Student: The target is PTS lactose/cellobiose transporter subunit IIA from Eubacteriales: MENLEITAVTLISNAGMAKSAAFEALQCVKSGSKEEAFKKLEEGDAYFSEAHRIHADLIQREAAGEDIKASLLMMHTEDQLNSAEMIRSLVRELIDVLI

The starting nanobody, numbered sequentially along its chain, is: QVQLVESGGGSVQAGGSLRLSCAASGKTSNINIYGWFRQAPGKEREGVAALLKIEGFTYYADSVKGRFTVSLDNAKNTVYLQMNSLKPEDTALYYCAALSPPIKYFDEPENIDYWGQGTQVTVSA

Predicted starting complex, target first:
């Protein structure tokens, strides 16, 4: 039971780092370095992948019959994962347009 | 590399308070989770509290909820653990911990990237 809280917080932390990396990548636009921007975005992809892996594990556990209780914290994992995915994708497109 | 140095440990009577500090130095820009663990004699090291640097989210073990508060001073790169209403069961060596991304489950000691050397807390009846 306590593991779901830790799982949720761990997911949220990785999603947050992915978003932070995406915003840092966008800052590289100021220096005109597309290569640095994409490198930073790739670092964030690793963080996003970990958040996504945790989420996929939760989905698989529920599908296997585990009772994954809904909560505000668990719903927060969904919004943080979605926002990280969206921001990551948007920043990738913006780098191509702005440089 | 990140270095973690704890301070603030000591002896106190049950019901008392202590504030632990953990000064972080080095490449702290990659750290998103700071945590506190403790290890009582003859027991395994256990997670006590954690703080997410970016999100400001905090986590507490059930045994310390409502009594302990974790906080961060970003300007000083220092993590605090305020321990109130201390009990003899809180007697342990307290360790500061840090994780870098990708973040693993932070309640498992084998997943921690950086450890401090620990500071002793002794609570007498």
């Amino acid at each position: 039971m306590e593991n779901l809280e830790i799982t949720a917080v761990t997911l949220i932390s990785n999603a947050g780092m992915a978003k932070s990396a995406a915003f840092e990548a966008l800052q590289c636009v100021k220096s005109g370095s597309k290569e640095e921007a994409f490198k930073k975005l790739e670092e964030g992809d690793a963080y996003f992948s970990e958040a996504h892996r945790i989420h996929a594990d939760l989905i698989q556990r529920e599908a296997a019959g585990e009772d994954i209780k809904a909560s505000l914290l668990m719903m927060h994992t969904e919004d943080q994962l979605n926002s990280a995915e969206m921001i990551r994708s948007l920043v990738r497109e913006l780098i191509d347009v702005l440089i | 590399q990140v270095q973690l140095v704890e301070s603030g440990g000591g002896s106190v009577q049950a019901g008392g308070s202590l504030r632990l500090s953990c000064a972080a130095s080095g490449k702290t820009s990659n750290i998103n989770i700071y945590g506190w663990f403790r290890q009582a004699p003859g027991k395994e090291r256990e997670g006590v509290a954690a703080l997410l640097k970016i999100e400001g989210f905090t986590y507490y073990a059930d045994s310390v909820k409502g009594r302990f508060t974790v906080s961060l001073d970003n300007a000083k790169n220092t993590v605090y653990l305020q321990m109130n209403s201390l009990k003899p069961e809180d007697t342990a060596l307290y360790y500061c911990a840090a994780l870098s991304p990708p973040i693993k489950y932070f309640d498992e000691p084998e997943n921690i990237d950086y450890w401090g050397q620990g500071t002793q807390v002794t609570v007498s009846a």

All structures and outcomes here are computed predictions, and none has been tested experimentally.

The first trial makes I103T and Y105I in the binder's CDR3. Ile103 lies against the target's Thr10 and Asn14, with a backbone hydrogen bond to Asn14, and Tyr105 covers the target's Ile6, Thr7 and Thr10. Would these substitutions disrupt binding?

Tutor: No, they are predicted to enhance it, so this becomes the best design so far. Thr103 keeps the backbone bond and the Thr10 contact, while Ile105 rests on Thr7 and Thr10. The pose shifts: the binder's Glu55 leaves the target's Ile12 and hydrogen-bonds to Ser13, and its Phe57 and Tyr59 reach the target's Glu5 and Asn3. Smaller side chains may let CDR3 settle better against the helix, though neither substitution can be credited alone.

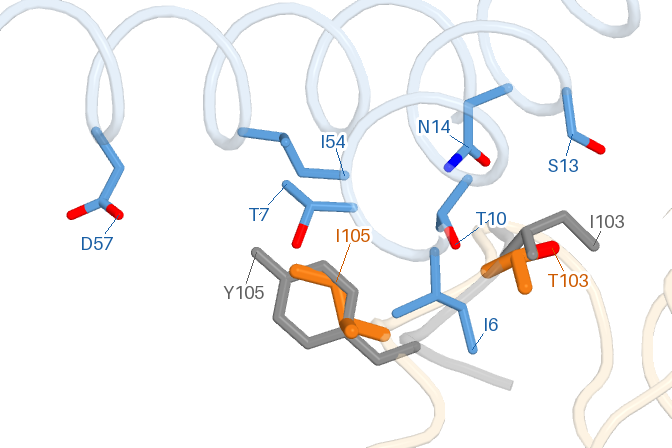
Y105I and I103T near the target's Thr7, Thr10 and Asn14, with old side chains gray, new ones orange and target residues blue. Here and below, any dashes link polar atoms that lie close in one sampled model; the description keeps to bonds found in a majority of the models.

Student: In CDR2, Phe57 touches the target's Glu5 and Val9. Is the F57Y variant a stronger binder?

Tutor: No, it is modelled as weaker. Tyr57 keeps Val9 but loses Glu5. The added hydroxyl may be hard to accommodate without moving the ring.

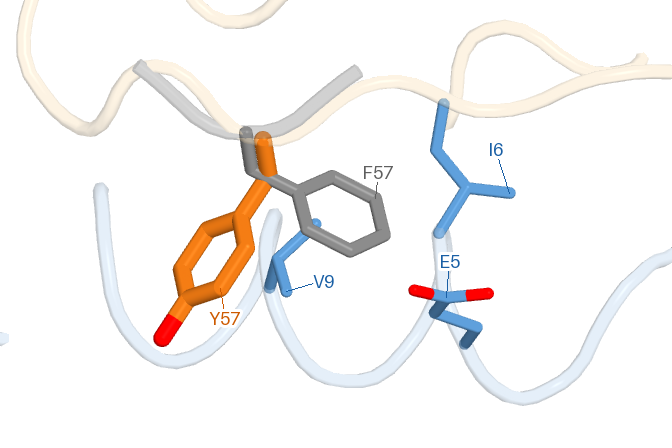
F57Y beside the target's Glu5, Ile6 and Val9.

Student: Asn32 in CDR1 grazes the target's Ser13 and Met17, Pro102 in CDR3 nestles against the target's Ala46, Tyr47 and Glu50, and Thr103 bonds to Asn14. Do N32L, P102V and T103D improve complementarity?

Tutor: No, predicted binding worsens greatly, and no reliable pose emerges. Losing proline could loosen the loop, and aspartate could bring an unpaired charge into the interface, but the effects can't be separated.

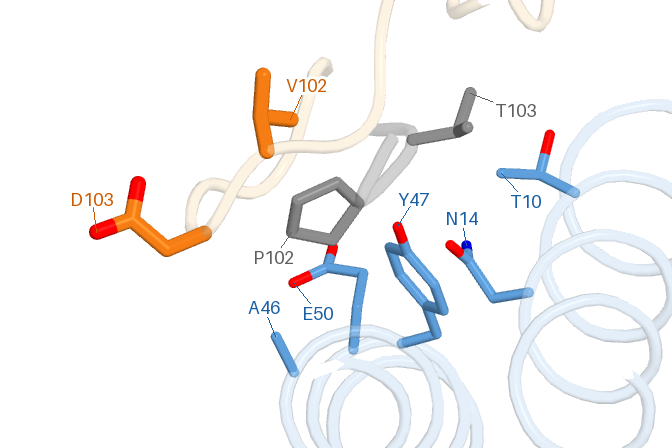
P102V and T103D laid onto the earlier design's pose, near the target's Thr10, Asn14, Tyr47 and Glu50.

Student: Next come N32E, E55L and P101I. Asn32 brushes the target's Ser13 and Met17, Glu55 bonds to Ser13, and Pro101 in CDR3 meets the target's Met17 and Tyr47. Is this a neutral change for binding?

Tutor: No, it is computed to be highly detrimental, leaving the binder's placement uncertain. It adds a charge at 32, removes the hydrogen-bonding group at 55 and puts a branched side chain at 101. Any of these might be responsible.

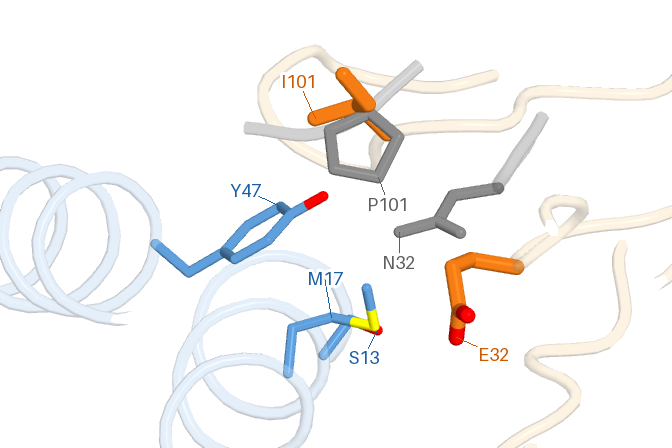
P101I and N32E with the target's Ser13, Met17 and Tyr47.

Student: Ile105 sits on the target's Thr7 and Thr10. What would you expect I105N to do to binding strength?

Tutor: Probably weaken it a great deal, and no convincing complex forms. Asparagine is similar in size but polar, so it likely makes a poor partner for the threonines' methyl groups.

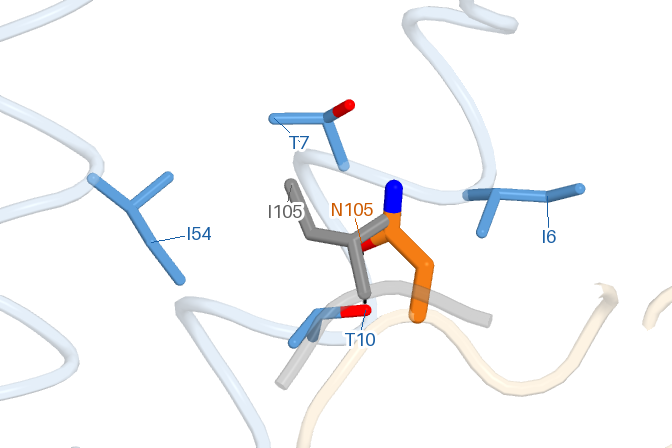
I105N among the target's Ile6, Thr7, Thr10 and Ile54.

Student: Were the binder to carry I105H at that same spot over Thr7 and Thr10, how would it fare against the best design so far?

Tutor: Likely worse. His105 touches both threonines and the target's Ile6, but the pose moves. The binder's Ile33 and Leu52 gain contacts around the target's Ser13, while Glu55 loses its hydrogen bond and Phe57 leaves Glu5 and Val9. A flat, polar ring seems to seat the binder less well than isoleucine does.

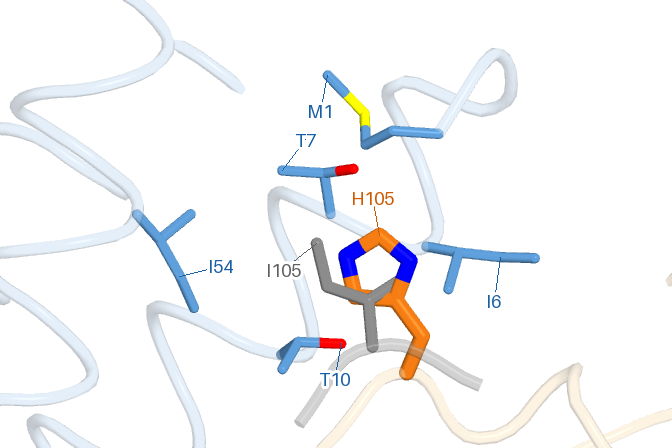
I105H with the target's Ile6, Thr7, Thr10 and Ile54.

Student: Asn32 and its CDR1 neighbour Ile33 only skim the target, Ile33 at Thr10, while Glu55 bonds to Ser13. Would N32D, I33L and E55N disrupt binding?

Tutor: Yes, the prediction is severe disruption, with no dependable pose. The shorter Asn55 might not reach Ser13, but the CDR1 substitutions could matter just as much.

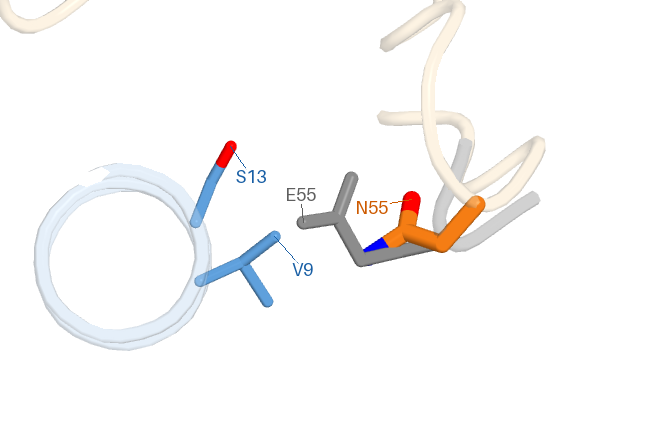
E55N near the target's Val9 and Ser13.

Student: In CDR2, Leu52 leans on the target's Val9, Glu55 on Ser13, and Phe57 on Glu5 and Val9. Is a variant with L52R, E55R and F57Y a stronger binder?

Tutor: No, it is predicted to be far weaker and has no settled pose. F57Y was already unfavorable alone, and the long, charged arginines probably suit the nonpolar surface around Val9 poorly.

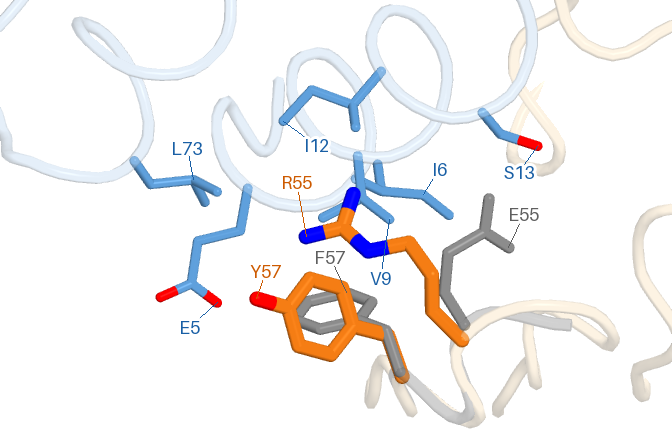
F57Y and E55R laid onto the earlier design's pose, near the target's Glu5, Val9, Ile12 and Ser13.

Student: Lys104 in CDR3 has only glancing contact with the target's Thr10 and Glu50. Does K104R improve complementarity?

Tutor: No, modelled binding worsens. Arg104 keeps the positive charge and the same faint contacts, so these don't explain the decline.

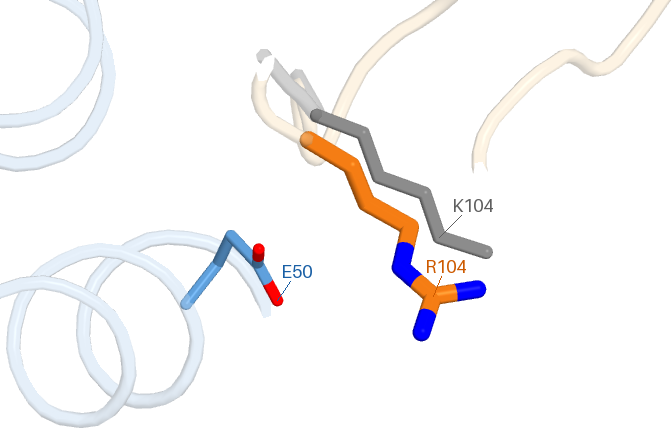
K104R beside the target's Glu50.

Student: Pro102 fits against the target's Ala46, Tyr47 and Glu50. Is P102N neutral for binding?

Tutor: No, it is predicted to be very detrimental, and the binder cannot be placed reliably. Proline restrains the backbone and offers a compact nonpolar ring to Tyr47. Asparagine does neither, which plausibly accounts for the loss.

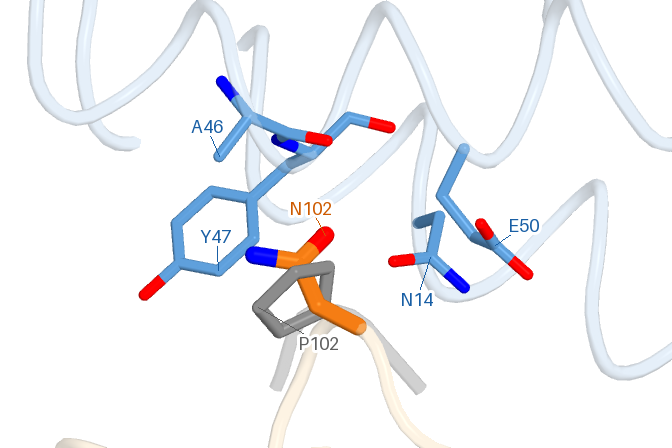
P102N with the target's Asn14, Ala46, Tyr47 and Glu50.

Student: Thr103 contacts the target's Thr10 and Asn14, Ile105 contacts Thr7 and Thr10, and Asn111, further along CDR3, has no lasting target contact. What would you expect from T103I, I105Y and N111D?

Tutor: Probably much weaker binding, with no trustworthy pose. This amounts to the starting design plus N111D. Undoing the earlier gain likely contributes, and since the starting design did have a defined pose, Asp111 may also disturb the loop indirectly.

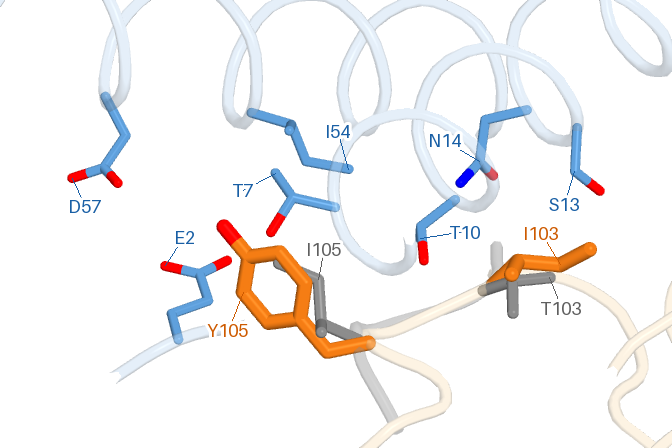
I105Y and T103I near the target's Thr7, Thr10, Asn14 and Ile54.

Student: Leu52 touches the target's Val9, Glu55 its Ser13, and Ile105 its Thr7 and Thr10. With L52R, E55P and I105Y, how would the binder fare?

Tutor: Likely far worse than the best design so far, and its position is unresolved. Arginine puts charge beside Val9, proline may distort CDR2, and tyrosine restores bulk at 105. The blame can't be apportioned.

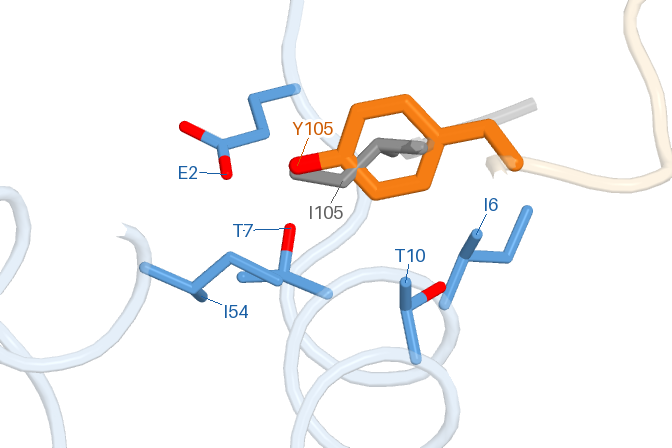
I105Y with the target's Ile6, Thr7, Thr10 and Ile54.

Student: Tyr59 in CDR2 lies on the target's Asn3 and Ile6, while Asn32 and Lys104 make only light contact. Would N32D, Y59W and K104R disrupt binding?

Tutor: Yes, badly, according to the prediction, which yields no credible pose. K104R was unfavorable by itself. The larger tryptophan ring or the new charge at 32 may add to that.

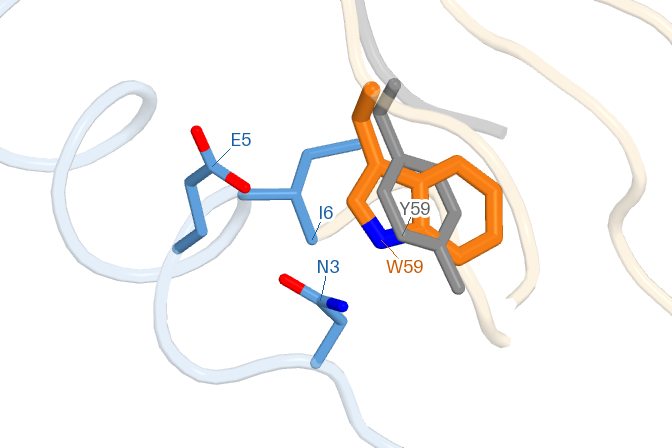
Y59W near the target's Asn3, Glu5 and Ile6.

Student: Glu55 bonds to the target's Ser13, and Pro101 and Pro102 both touch its Tyr47. Is a variant with E55G, P101D and P102G a stronger binder?

Tutor: No, it is computed to be much weaker, without a well-defined complex. Glycines remove side-chain contact and add flexibility, and aspartate would put charge near the target's Met17 and Tyr47. All could plausibly hurt.

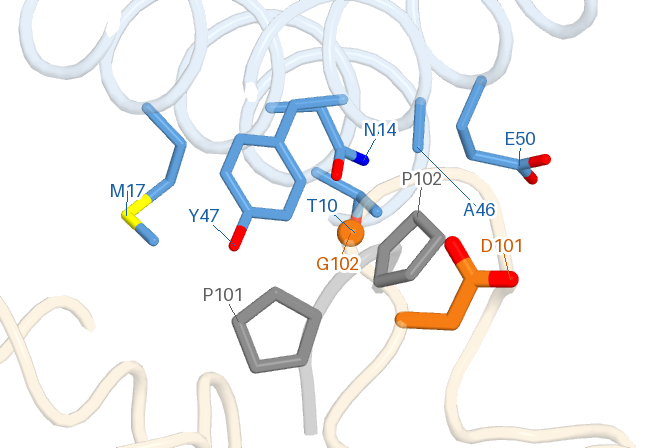
P102G and P101D laid onto the earlier design's pose, near the target's Met17, Ala46, Tyr47 and Glu50.

Student: Ile33 in CDR1 just brushes the target's Thr10. Does I33T improve complementarity?

Tutor: Yes, predicted binding improves, making this the best design so far. Yet Thr33 has no persistent target contact, and Thr103 stops packing against Thr10, so the contacts don't explain the gain. Perhaps a smaller, more polar residue here lets the neighbouring loops settle.

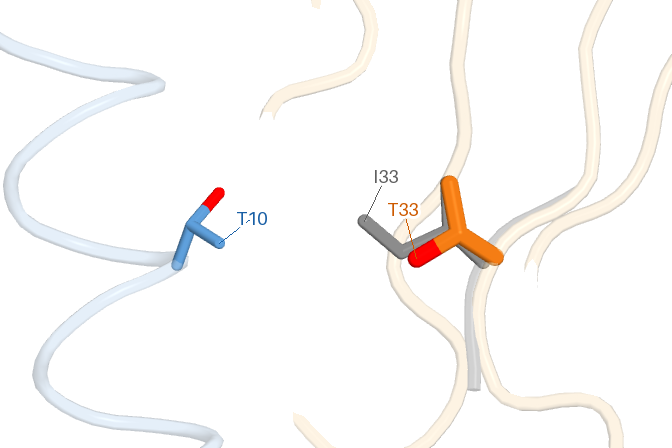
I33T near the target's Thr10.

Student: With Thr33 carried forward, Pro102 still meets the target's Ala46, Tyr47 and Glu50. Is P102L neutral?

Tutor: No, it is modelled as strongly detrimental, and no clear pose remains. Leucine is nonpolar, yet it fares badly just as asparagine did. That suggests the site needs proline's compact shape or backbone restraint.

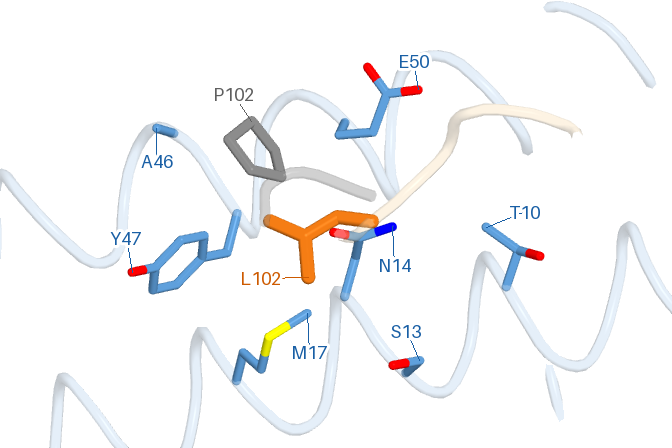
P102L laid onto the earlier design's pose, near the target's Ala46, Tyr47 and Glu50.

Student: In this design, Ile105 touches the target's Ile6, Thr7 and Thr10. What would you expect I105N to do here?

Tutor: Probably weaken binding greatly again. Asn105 hydrogen-bonds to Thr10 but gives up the packing. The pose shifts, with the binder's Thr33 now bonding to the target's Ser13 and Glu55 losing both Ser13 and Val9. The new hydrogen bonds apparently can't make up for the lost nonpolar fit.

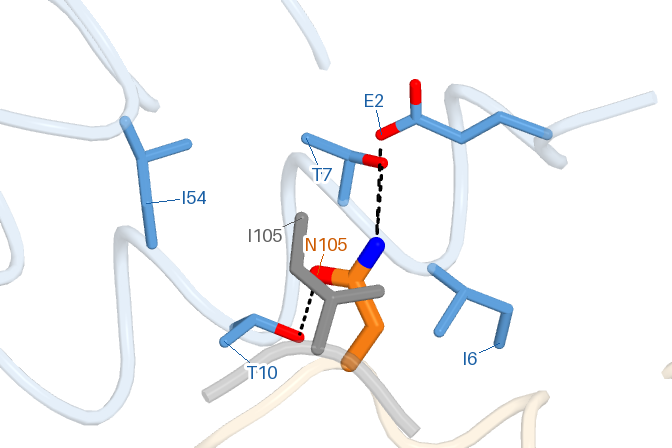
I105N with the target's Ile6, Thr7, Thr10 and Ile54.

Student: The binder's Ile54 in CDR2 has no stable target contact. Glu55 touches the target's Val9 and bonds to Ser13, and Pro101 meets Met17 and Tyr47. How would I54L, E55L and P101F fare against the best design so far?

Tutor: Likely better, so all are kept. Leu54 reaches Ser13, Leu55 lies on Val9 and Ile12, and Phe101 spreads across Ser13, Asn14, Met17 and Tyr47. The binder's Leu52 also gains the target's Ile6. Broader nonpolar packing seems to outweigh the Ser13 hydrogen bonds lost from Glu55 and Asn32. No substitution is isolated, and E55L also appeared in a much poorer combination earlier.

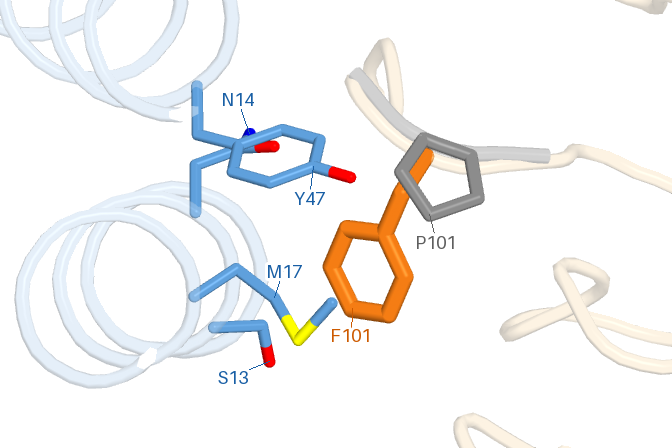
P101F with the target's Ser13, Asn14, Met17 and Tyr47.

Student: Which design is best overall?

Tutor: That one, carrying I33T, I54L, E55L, P101F, I103T and Y105I. It is predicted to bind far better than the starting design, with a confidently modelled interface.

Its sequence is: QVQLVESGGGSVQAGGSLRLSCAASGKTSNINTYGWFRQAPGKEREGVAALLKLLGFTYYADSVKGRFTVSLDNAKNTVYLQMNSLKPEDTALYYCAALSFPTKIFDEPENIDYWGQGTQVTVSA

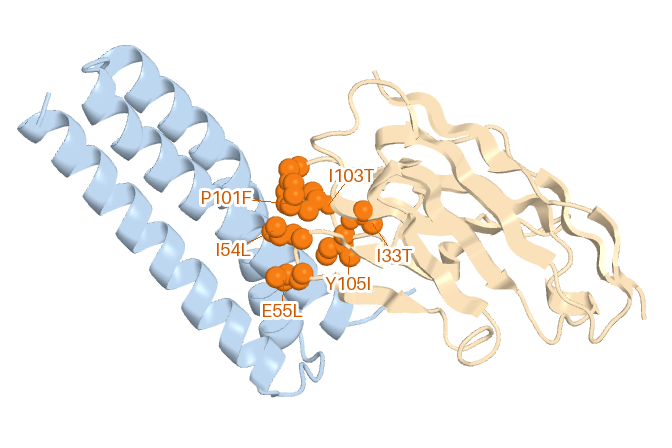
The final complex, with the target pale blue, the binder pale orange and side chains that differ from the start as orange spheres.

Student: What does this target want from a binder?

Tutor: The predictions favor mostly nonpolar coverage of the target's helical face from Glu5 to Met17, along with the neighbouring stretch from Ala46 to Ile54. In CDR2, that means leucines at 52, 54 and 55 along the target's Ile6, Val9, Ile12 and Ser13, with Phe57 and Tyr59 over Ile6 and its neighbours.

In CDR3, they favor an aromatic ring at 101 against the target's Met17 and Tyr47, proline at 102, and threonine at 103 with its backbone bonded to Asn14. Position 105 prefers a branched aliphatic side chain, isoleucine, against the target's Thr7, Thr10 and Ile54. Threonine is also preferred to isoleucine at 33 in CDR1. The support for Leu54, Leu55, Phe101 and Thr103 comes only from combined substitutions.

The predictions argue most clearly against replacing Pro102 or putting asparagine or histidine at 105, and even the conservative F57Y and K104R are disfavored. New charges at 32, 52, 101 or 103 also warrant caution, though they appeared only alongside other substitutions.